# Designing a minibinder against a PUA domain-containing protein

The target is a PUA domain-containing protein.

Target sequence: MGNRKLDLQKIRAIANYQFEHDVGGILFPDSVEVTYSKRTGRIRHIYYEGKLLATLRPRDGLFSLTVYGAKRLRMRLKPLRYRVVVEQGVEDFIRRGRSVFARHVVGVDVEIRPGNEVLVTSGEDALLAVGKAVLSGREMLAFKRGVAVKVRRGIGGEGV

Starting binder: MKIYTIEEIEEYIEDEIEQINKSKVMSIKEKIYEVAIYIKEDLPEIIEIEEASAYPSANGIYVYIKYDGKILEIELYNDKGKVKLKIEEI

Every structure and binding outcome here is a computational prediction, not an experimental measurement.

## Helix 2 and its surroundings

We begin with Y38->L/E41->P in the binder's second helix. Neither original residue has a known partner, because the starting design, our baseline, cannot be placed reliably on the target. The mutant scores below it and also lacks a reliable placement. Proline may disturb the helix, but there are no contacts to confirm that.

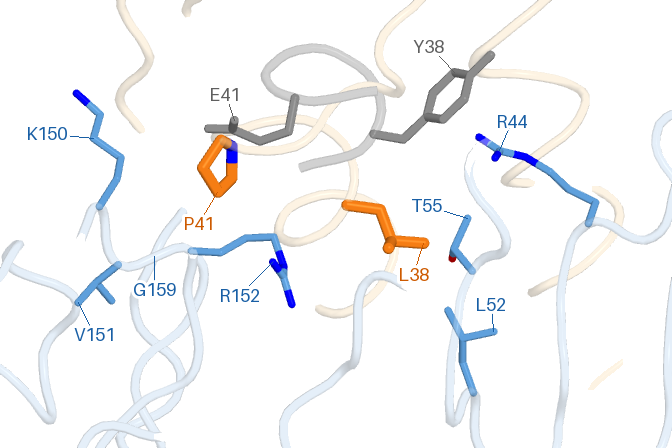
Y38->L/E41->P near target R44, K150 and R152, with old side chains gray, new ones orange and target residues blue. Throughout, dashed lines are the polar contacts of just the one model drawn; the discussion ignores those that don't recur across predictions.

In the same helix, again without known partners, we try Y33->N/Y38->F/E45->D. Computed binding goes up, and this becomes the baseline. F38 rests against target R44, D45 forms a salt bridge with target R59, and N33 grazes the target's tail. Charge pairing and aromatic packing plausibly suit these arginines, though we cannot credit any single substitution.

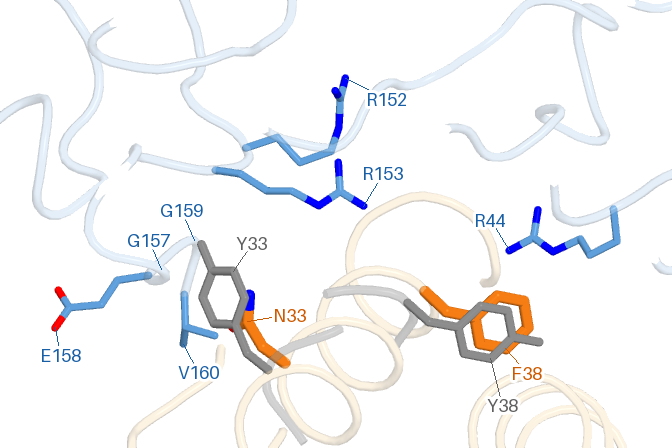
Y33->N/Y38->F with target R44 and E158 to V160.

Next comes I37->K/I61->Y. I37 lies against target R152 and R153, while I61, in strand 2, brushes target V160. The pair is predicted to be severely damaging, and the binding mode becomes uncertain. A lysine beside arginines probably brings repulsion.

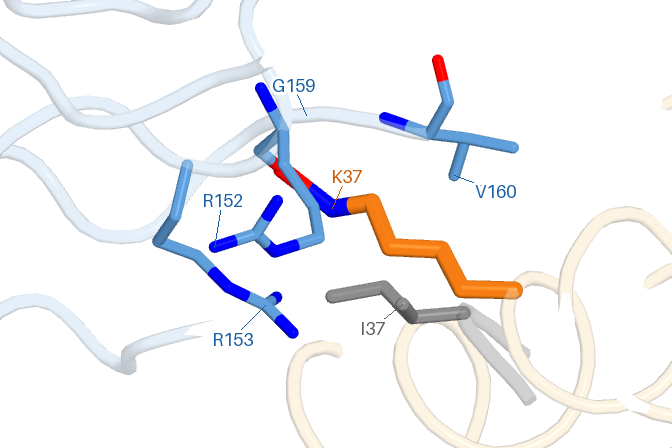
I37->K with target R152 and R153.

E16->S/D42->H/Y55->F touches both helices and strand 1. E16 and D42 form salt bridges with target R44, E16 also hydrogen-bonds to target H45, and Y55 skims target V160. This scores far below the baseline, with no dependable pose. Taking both acids away from R44 is the likely cause.

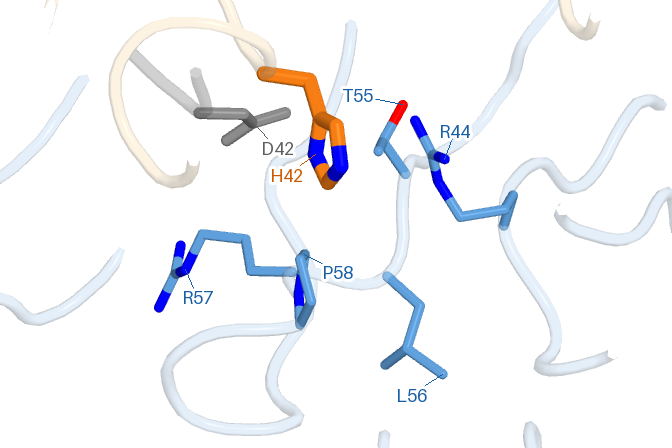
D42->H with target R44 and P58.

Now I37->D, alone, puts an acid where isoleucine meets target R152 and R153. It is a poorer predicted binder. D37 does pair with R153, but binder E34 loses its own bridge to that arginine. Apparently we have only swapped one ion pair for another, while giving up a nonpolar side chain that suits the arginines' hydrocarbon stems.

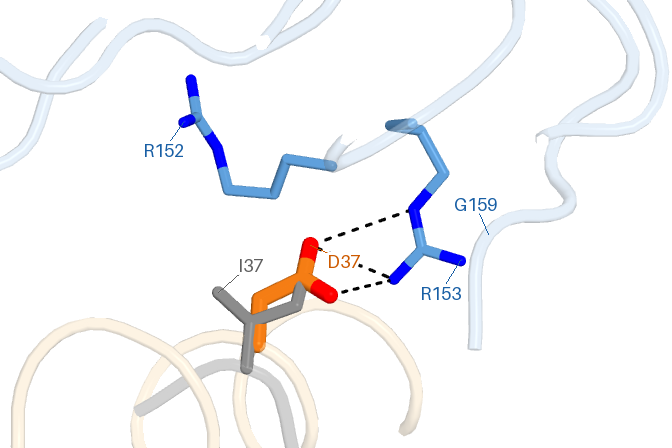
I37->D with target R152 and R153.

Consider E30->R/E34->L/E41->T, all in helix 2. E30 has no steady partner, E34 touches target L52 and bridges to R153, and E41 bridges to target K150. Computed binding drops sharply, and no convincing pose remains. Removing acids and adding arginine probably sits badly with this basic surface.

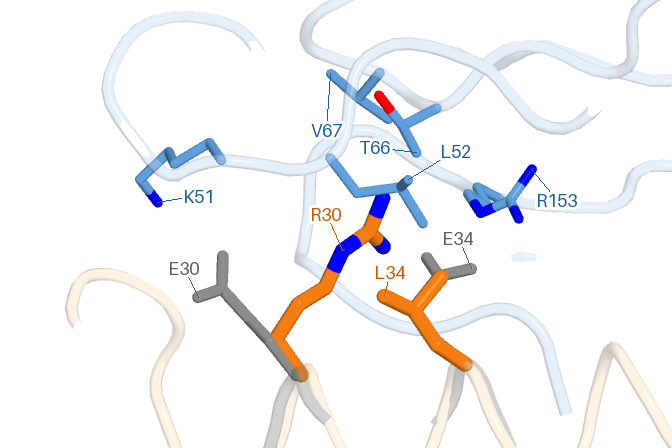
E34->L and E30->R, overlaid on the earlier pose, with target K51, L52 and R153.

## The connecting loop and flanking helices

S23->G alters the loop between the binder's helices, where serine hydrogen-bonds to the backbone of target G50. The substitution is predicted to be beneficial, and we keep it. Glycine only grazes target Y47 and G50, but binder D15 trades its bridge to target R39 for hydrogen bonds with S37 and the K38 backbone. Perhaps a more pliable loop lets helix 1 settle differently.

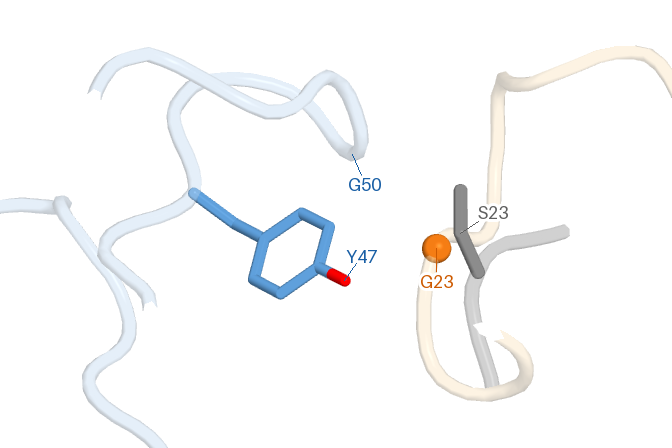
S23->G with target Y47 and G50.

Further along the loop is K24->S/M26->K. K24 pairs with target E33 and makes a backbone hydrogen bond to target G50, while M26 leans on target L52. The mutant scores far below the baseline and cannot be placed with confidence. Losing an ion pair and putting charge against leucine could both contribute.

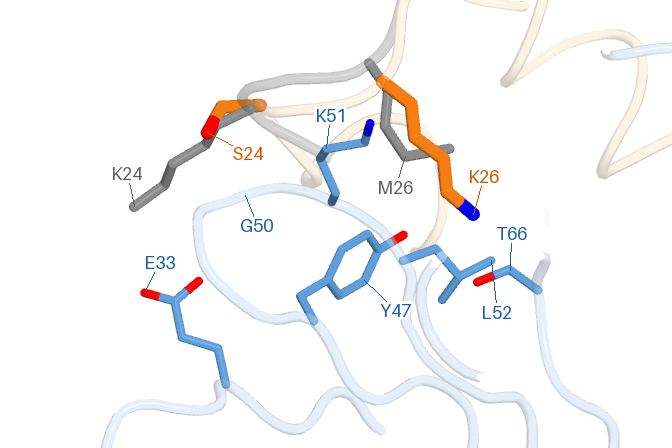
M26->K and K24->S, overlaid on the earlier pose, with target E33, G50 and L52.

V25->L/E41->D is chemically conservative. V25 bonds through its backbone to target G50 and touches K51, and E41 bridges to target K150. The pair is predicted to be neutral, so the baseline stays. L25 keeps the backbone bond, and D41 pairs with both K150 and R152, so the essential chemistry seems preserved.

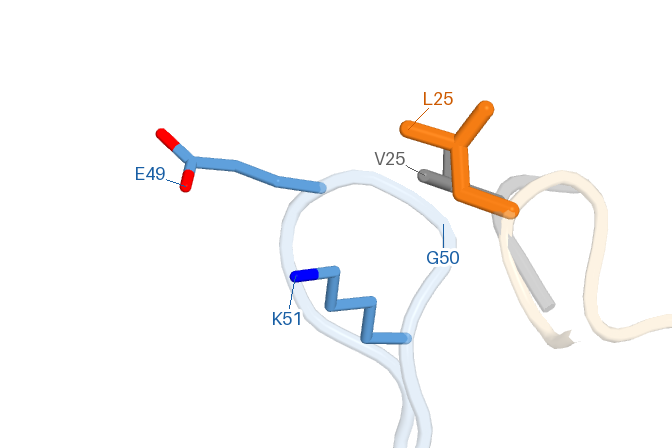
V25->L with target E49, G50 and K51.

With E41->Q/I46->F/A54->S, we alter the partner of target K150, a helix 2 residue resting on target P58, and a strand residue skimming target V160. Computed binding goes down. F46 and S54 keep those contacts, while Q41 hydrogen-bonds to the backbone of target V151 but cannot form a salt bridge. The missing charge may be the cost.

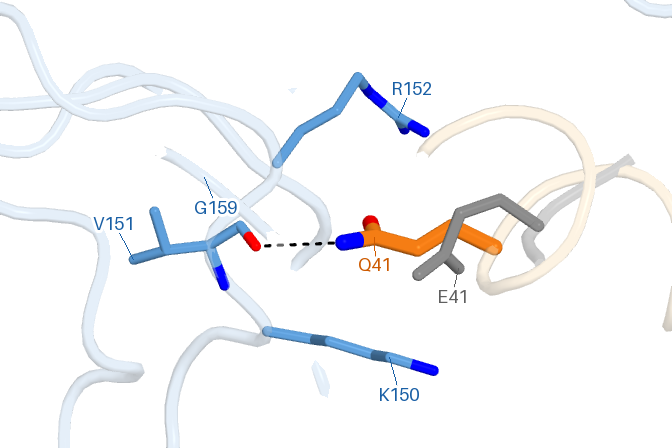
E41->Q with target K150, V151 and R152.

The same glutamine appears in E11->D/K22->Q/E41->Q. In helix 1, E11 bridges to target R39 and K22 brushes target T35, while E41 still pairs with K150. This too is a poorer predicted binder. D11 has no steady partner, and Q41 only grazes K150 and R152. The shared substitution suggests that charge matters at 41, although neither mutant isolates it.

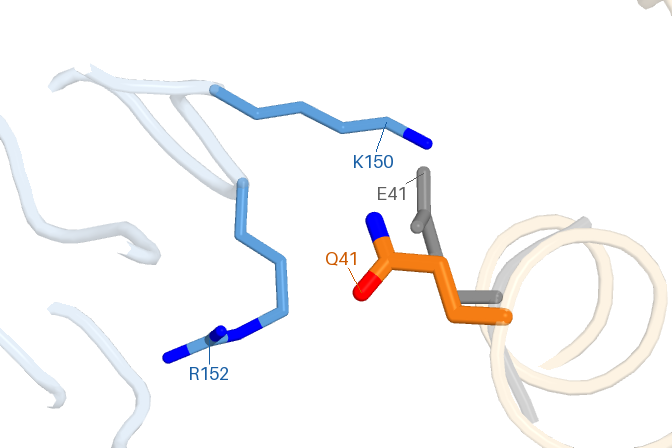
E41->Q with target K150 and R152.

Y12->L/V25->N replaces a helix 1 tyrosine lying on target R39 and the loop valine beside target G50 and K51. It scores above the baseline and takes its place. N25 retains valine's contacts and adds a hydrogen bond to the backbone of target E49. L12 only brushes R39, which binder I46 now contacts. Asparagine's polar group may suit the exposed backbone, though the leucine could also help.

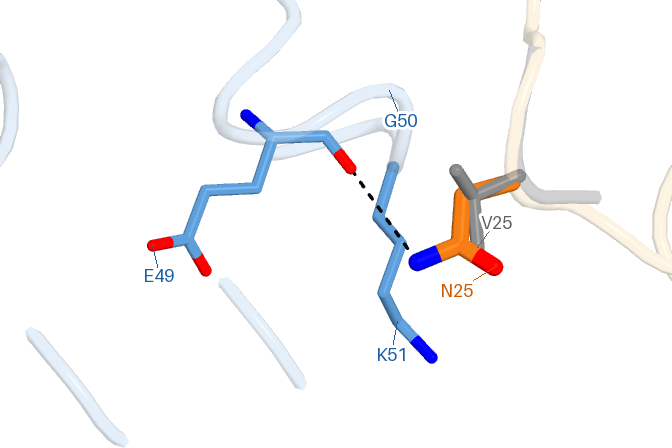
V25->N with target E49, G50 and K51.

Then we have N25->Q/E41->Y/D42->K, changing that asparagine and the acids paired with target K150 and R44. The combination is predicted to be strongly deleterious, and the pose becomes unreliable. Reversing the charge beside R44 is a likely culprit, so we learn little about glutamine itself.

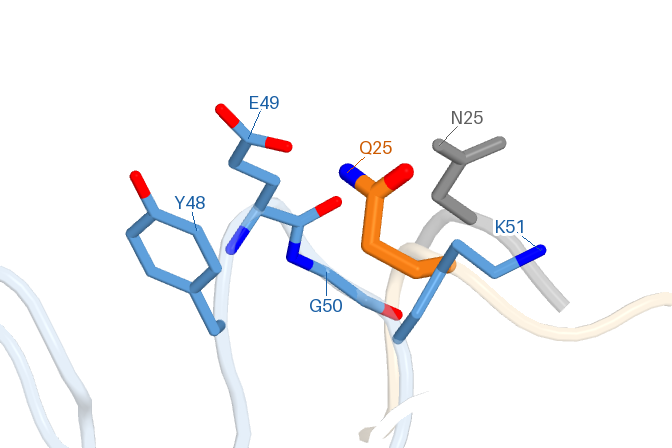
N25->Q, overlaid on the earlier pose, with target E49, G50 and K51.

## Across both helices

In L12->R/G23->V/F38->L, the outgoing leucine brushes target R39, the glycine grazes target Y47 and G50, and the phenylalanine rests on target R44. Computed binding falls steeply. R12 puts like charge beside R39, and L38 makes only glancing contact with R44. V23 packs against target Y47 and L52, but may cost the loop the freedom glycine gave it.

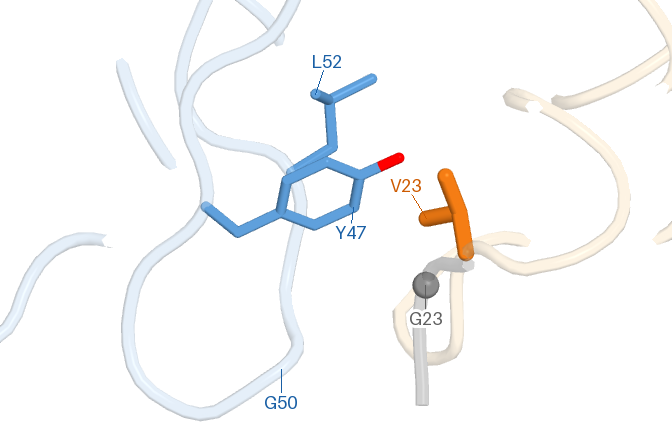
G23->V with target Y47, G50 and L52.

E16->Y/E18->W/E34->D changes glutamates that bridge to target R44, K38 and R153, respectively. The mutant is a much poorer predicted binder, without a trustworthy pose. Bulky aromatics cannot replace ion pairs, and the shorter aspartate may struggle to reach its partner.

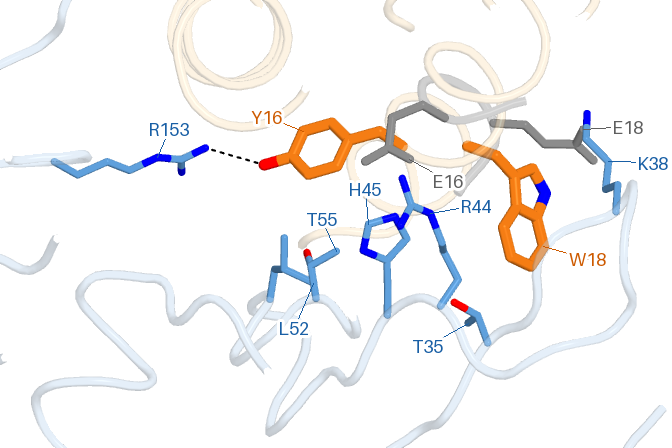
E16->Y and E18->W with target K38, R44 and H45.

E7->K/I39->L/E73->K falls in helix 1, helix 2 and strand 3, at positions with no steady target contact. It is predicted to be advantageous, and we carry it forward. The new residues make no steady contact either. Elsewhere, binder Q19 gains contacts with target Y36 and R44, and binder I46 with target P58, while D45 loses its salt bridge. The effect is presumably indirect, and the contacts do not establish its cause.

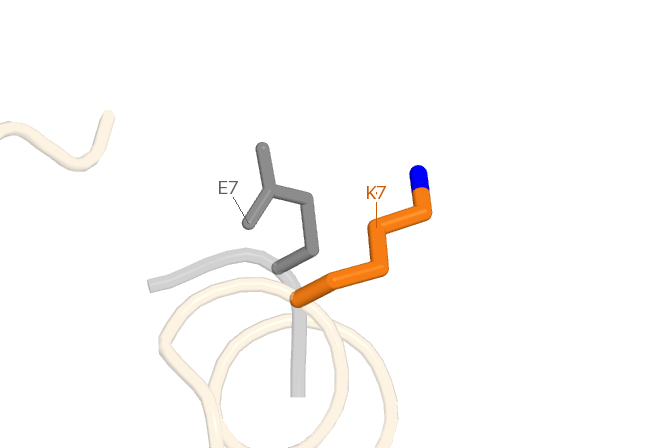
E7->K, with no target residue near enough to draw.

Turn to Q19->E/A36->L/D45->S. Q19, in helix 1, hydrogen-bonds to target T35 and the Y36 backbone and nestles against R44 and H45. A36 skims target V160, and D45 lies on target R59. This scores below the baseline. E19 keeps the T35 bond but loses the Y36 bond and the packing, and S45 only brushes R59. Glutamate lacks glutamine's amide donor, which may explain the lost bond.

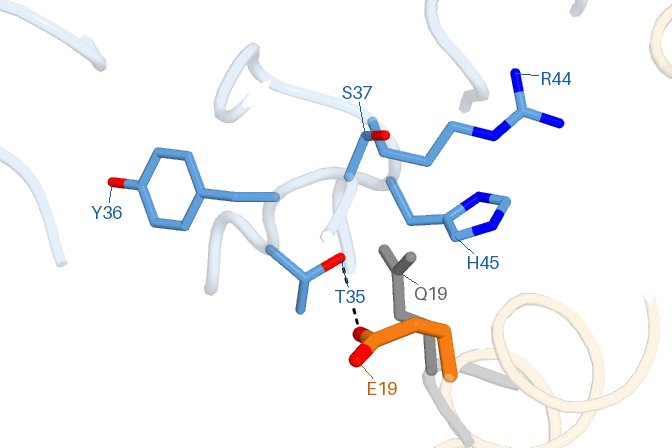
Q19->E with target T35, Y36, R44 and H45.

K29->V/I37->P/K40->Q lies within helix 2. K29 grazes target E158, I37 sits on target R152 and R153, and K40 has no steady partner. Computed binding goes down by a large margin. V29 has no steady contact, Q40 reaches target V160, and P37 packs only against R152. Proline probably distorts the helix as well as reducing that packing.

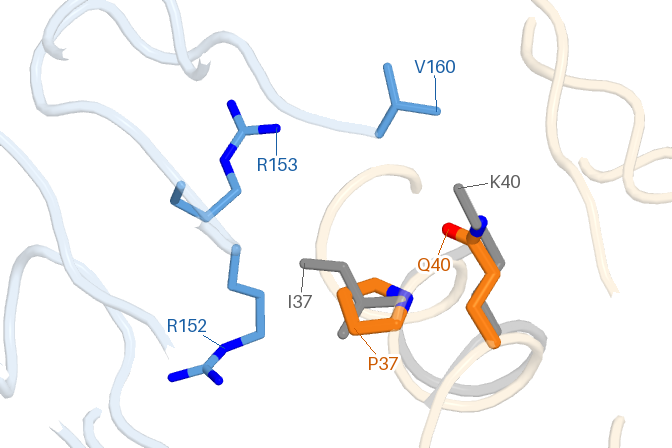
I37->P and K40->Q with target R152, R153 and V160.

## The interface as a whole

The best design combines Y33->N/Y38->F/E45->D, S23->G, Y12->L/V25->N and E7->K/I39->L/E73->K. It scores far above the start and has a confidently modelled interface.

Final binder: MKIYTIKEIEELIEDEIEQINKGKNMSIKEKINEVAIFLKEDLPDIIEIEEASAYPSANGIYVYIKYDGKILKIELYNDKGKVKLKIEEI

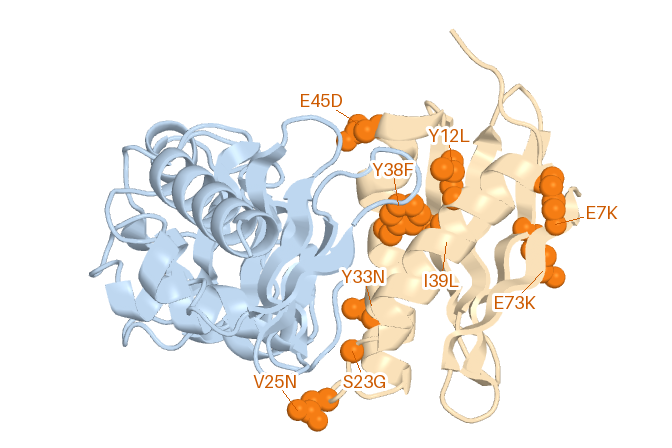
The final complex, with the target pale blue, the binder pale orange and side chains that differ from the start as orange spheres.

The predictions favor a binder that meets this basic surface with well-placed acids: E16 and D42 at target R44, E18 at target K38, and E34 at target R153. An acid at 41 also appears preferable, although its bridge to target K150 is not among the final model's contacts.

They favor nonpolar side chains alongside those charges: I37 on target R152 and R153, M26 on target L52, and I46 on target R39 and P58. Polar anchoring comes from Q19 at target T35 and Y36, and from the loop, with glycine at 23 and K24 and N25 bonding to the target backbone at G50 and E49.

They disfavor positive charge beside the target's arginines, proline in helix 2, and removal of the paired acids. Most of these preferences are inferred from combined substitutions. The cleanest evidence comes from the single ones, which favor glycine over serine at 23 and isoleucine over aspartate at 37, even though aspartate there makes a salt bridge.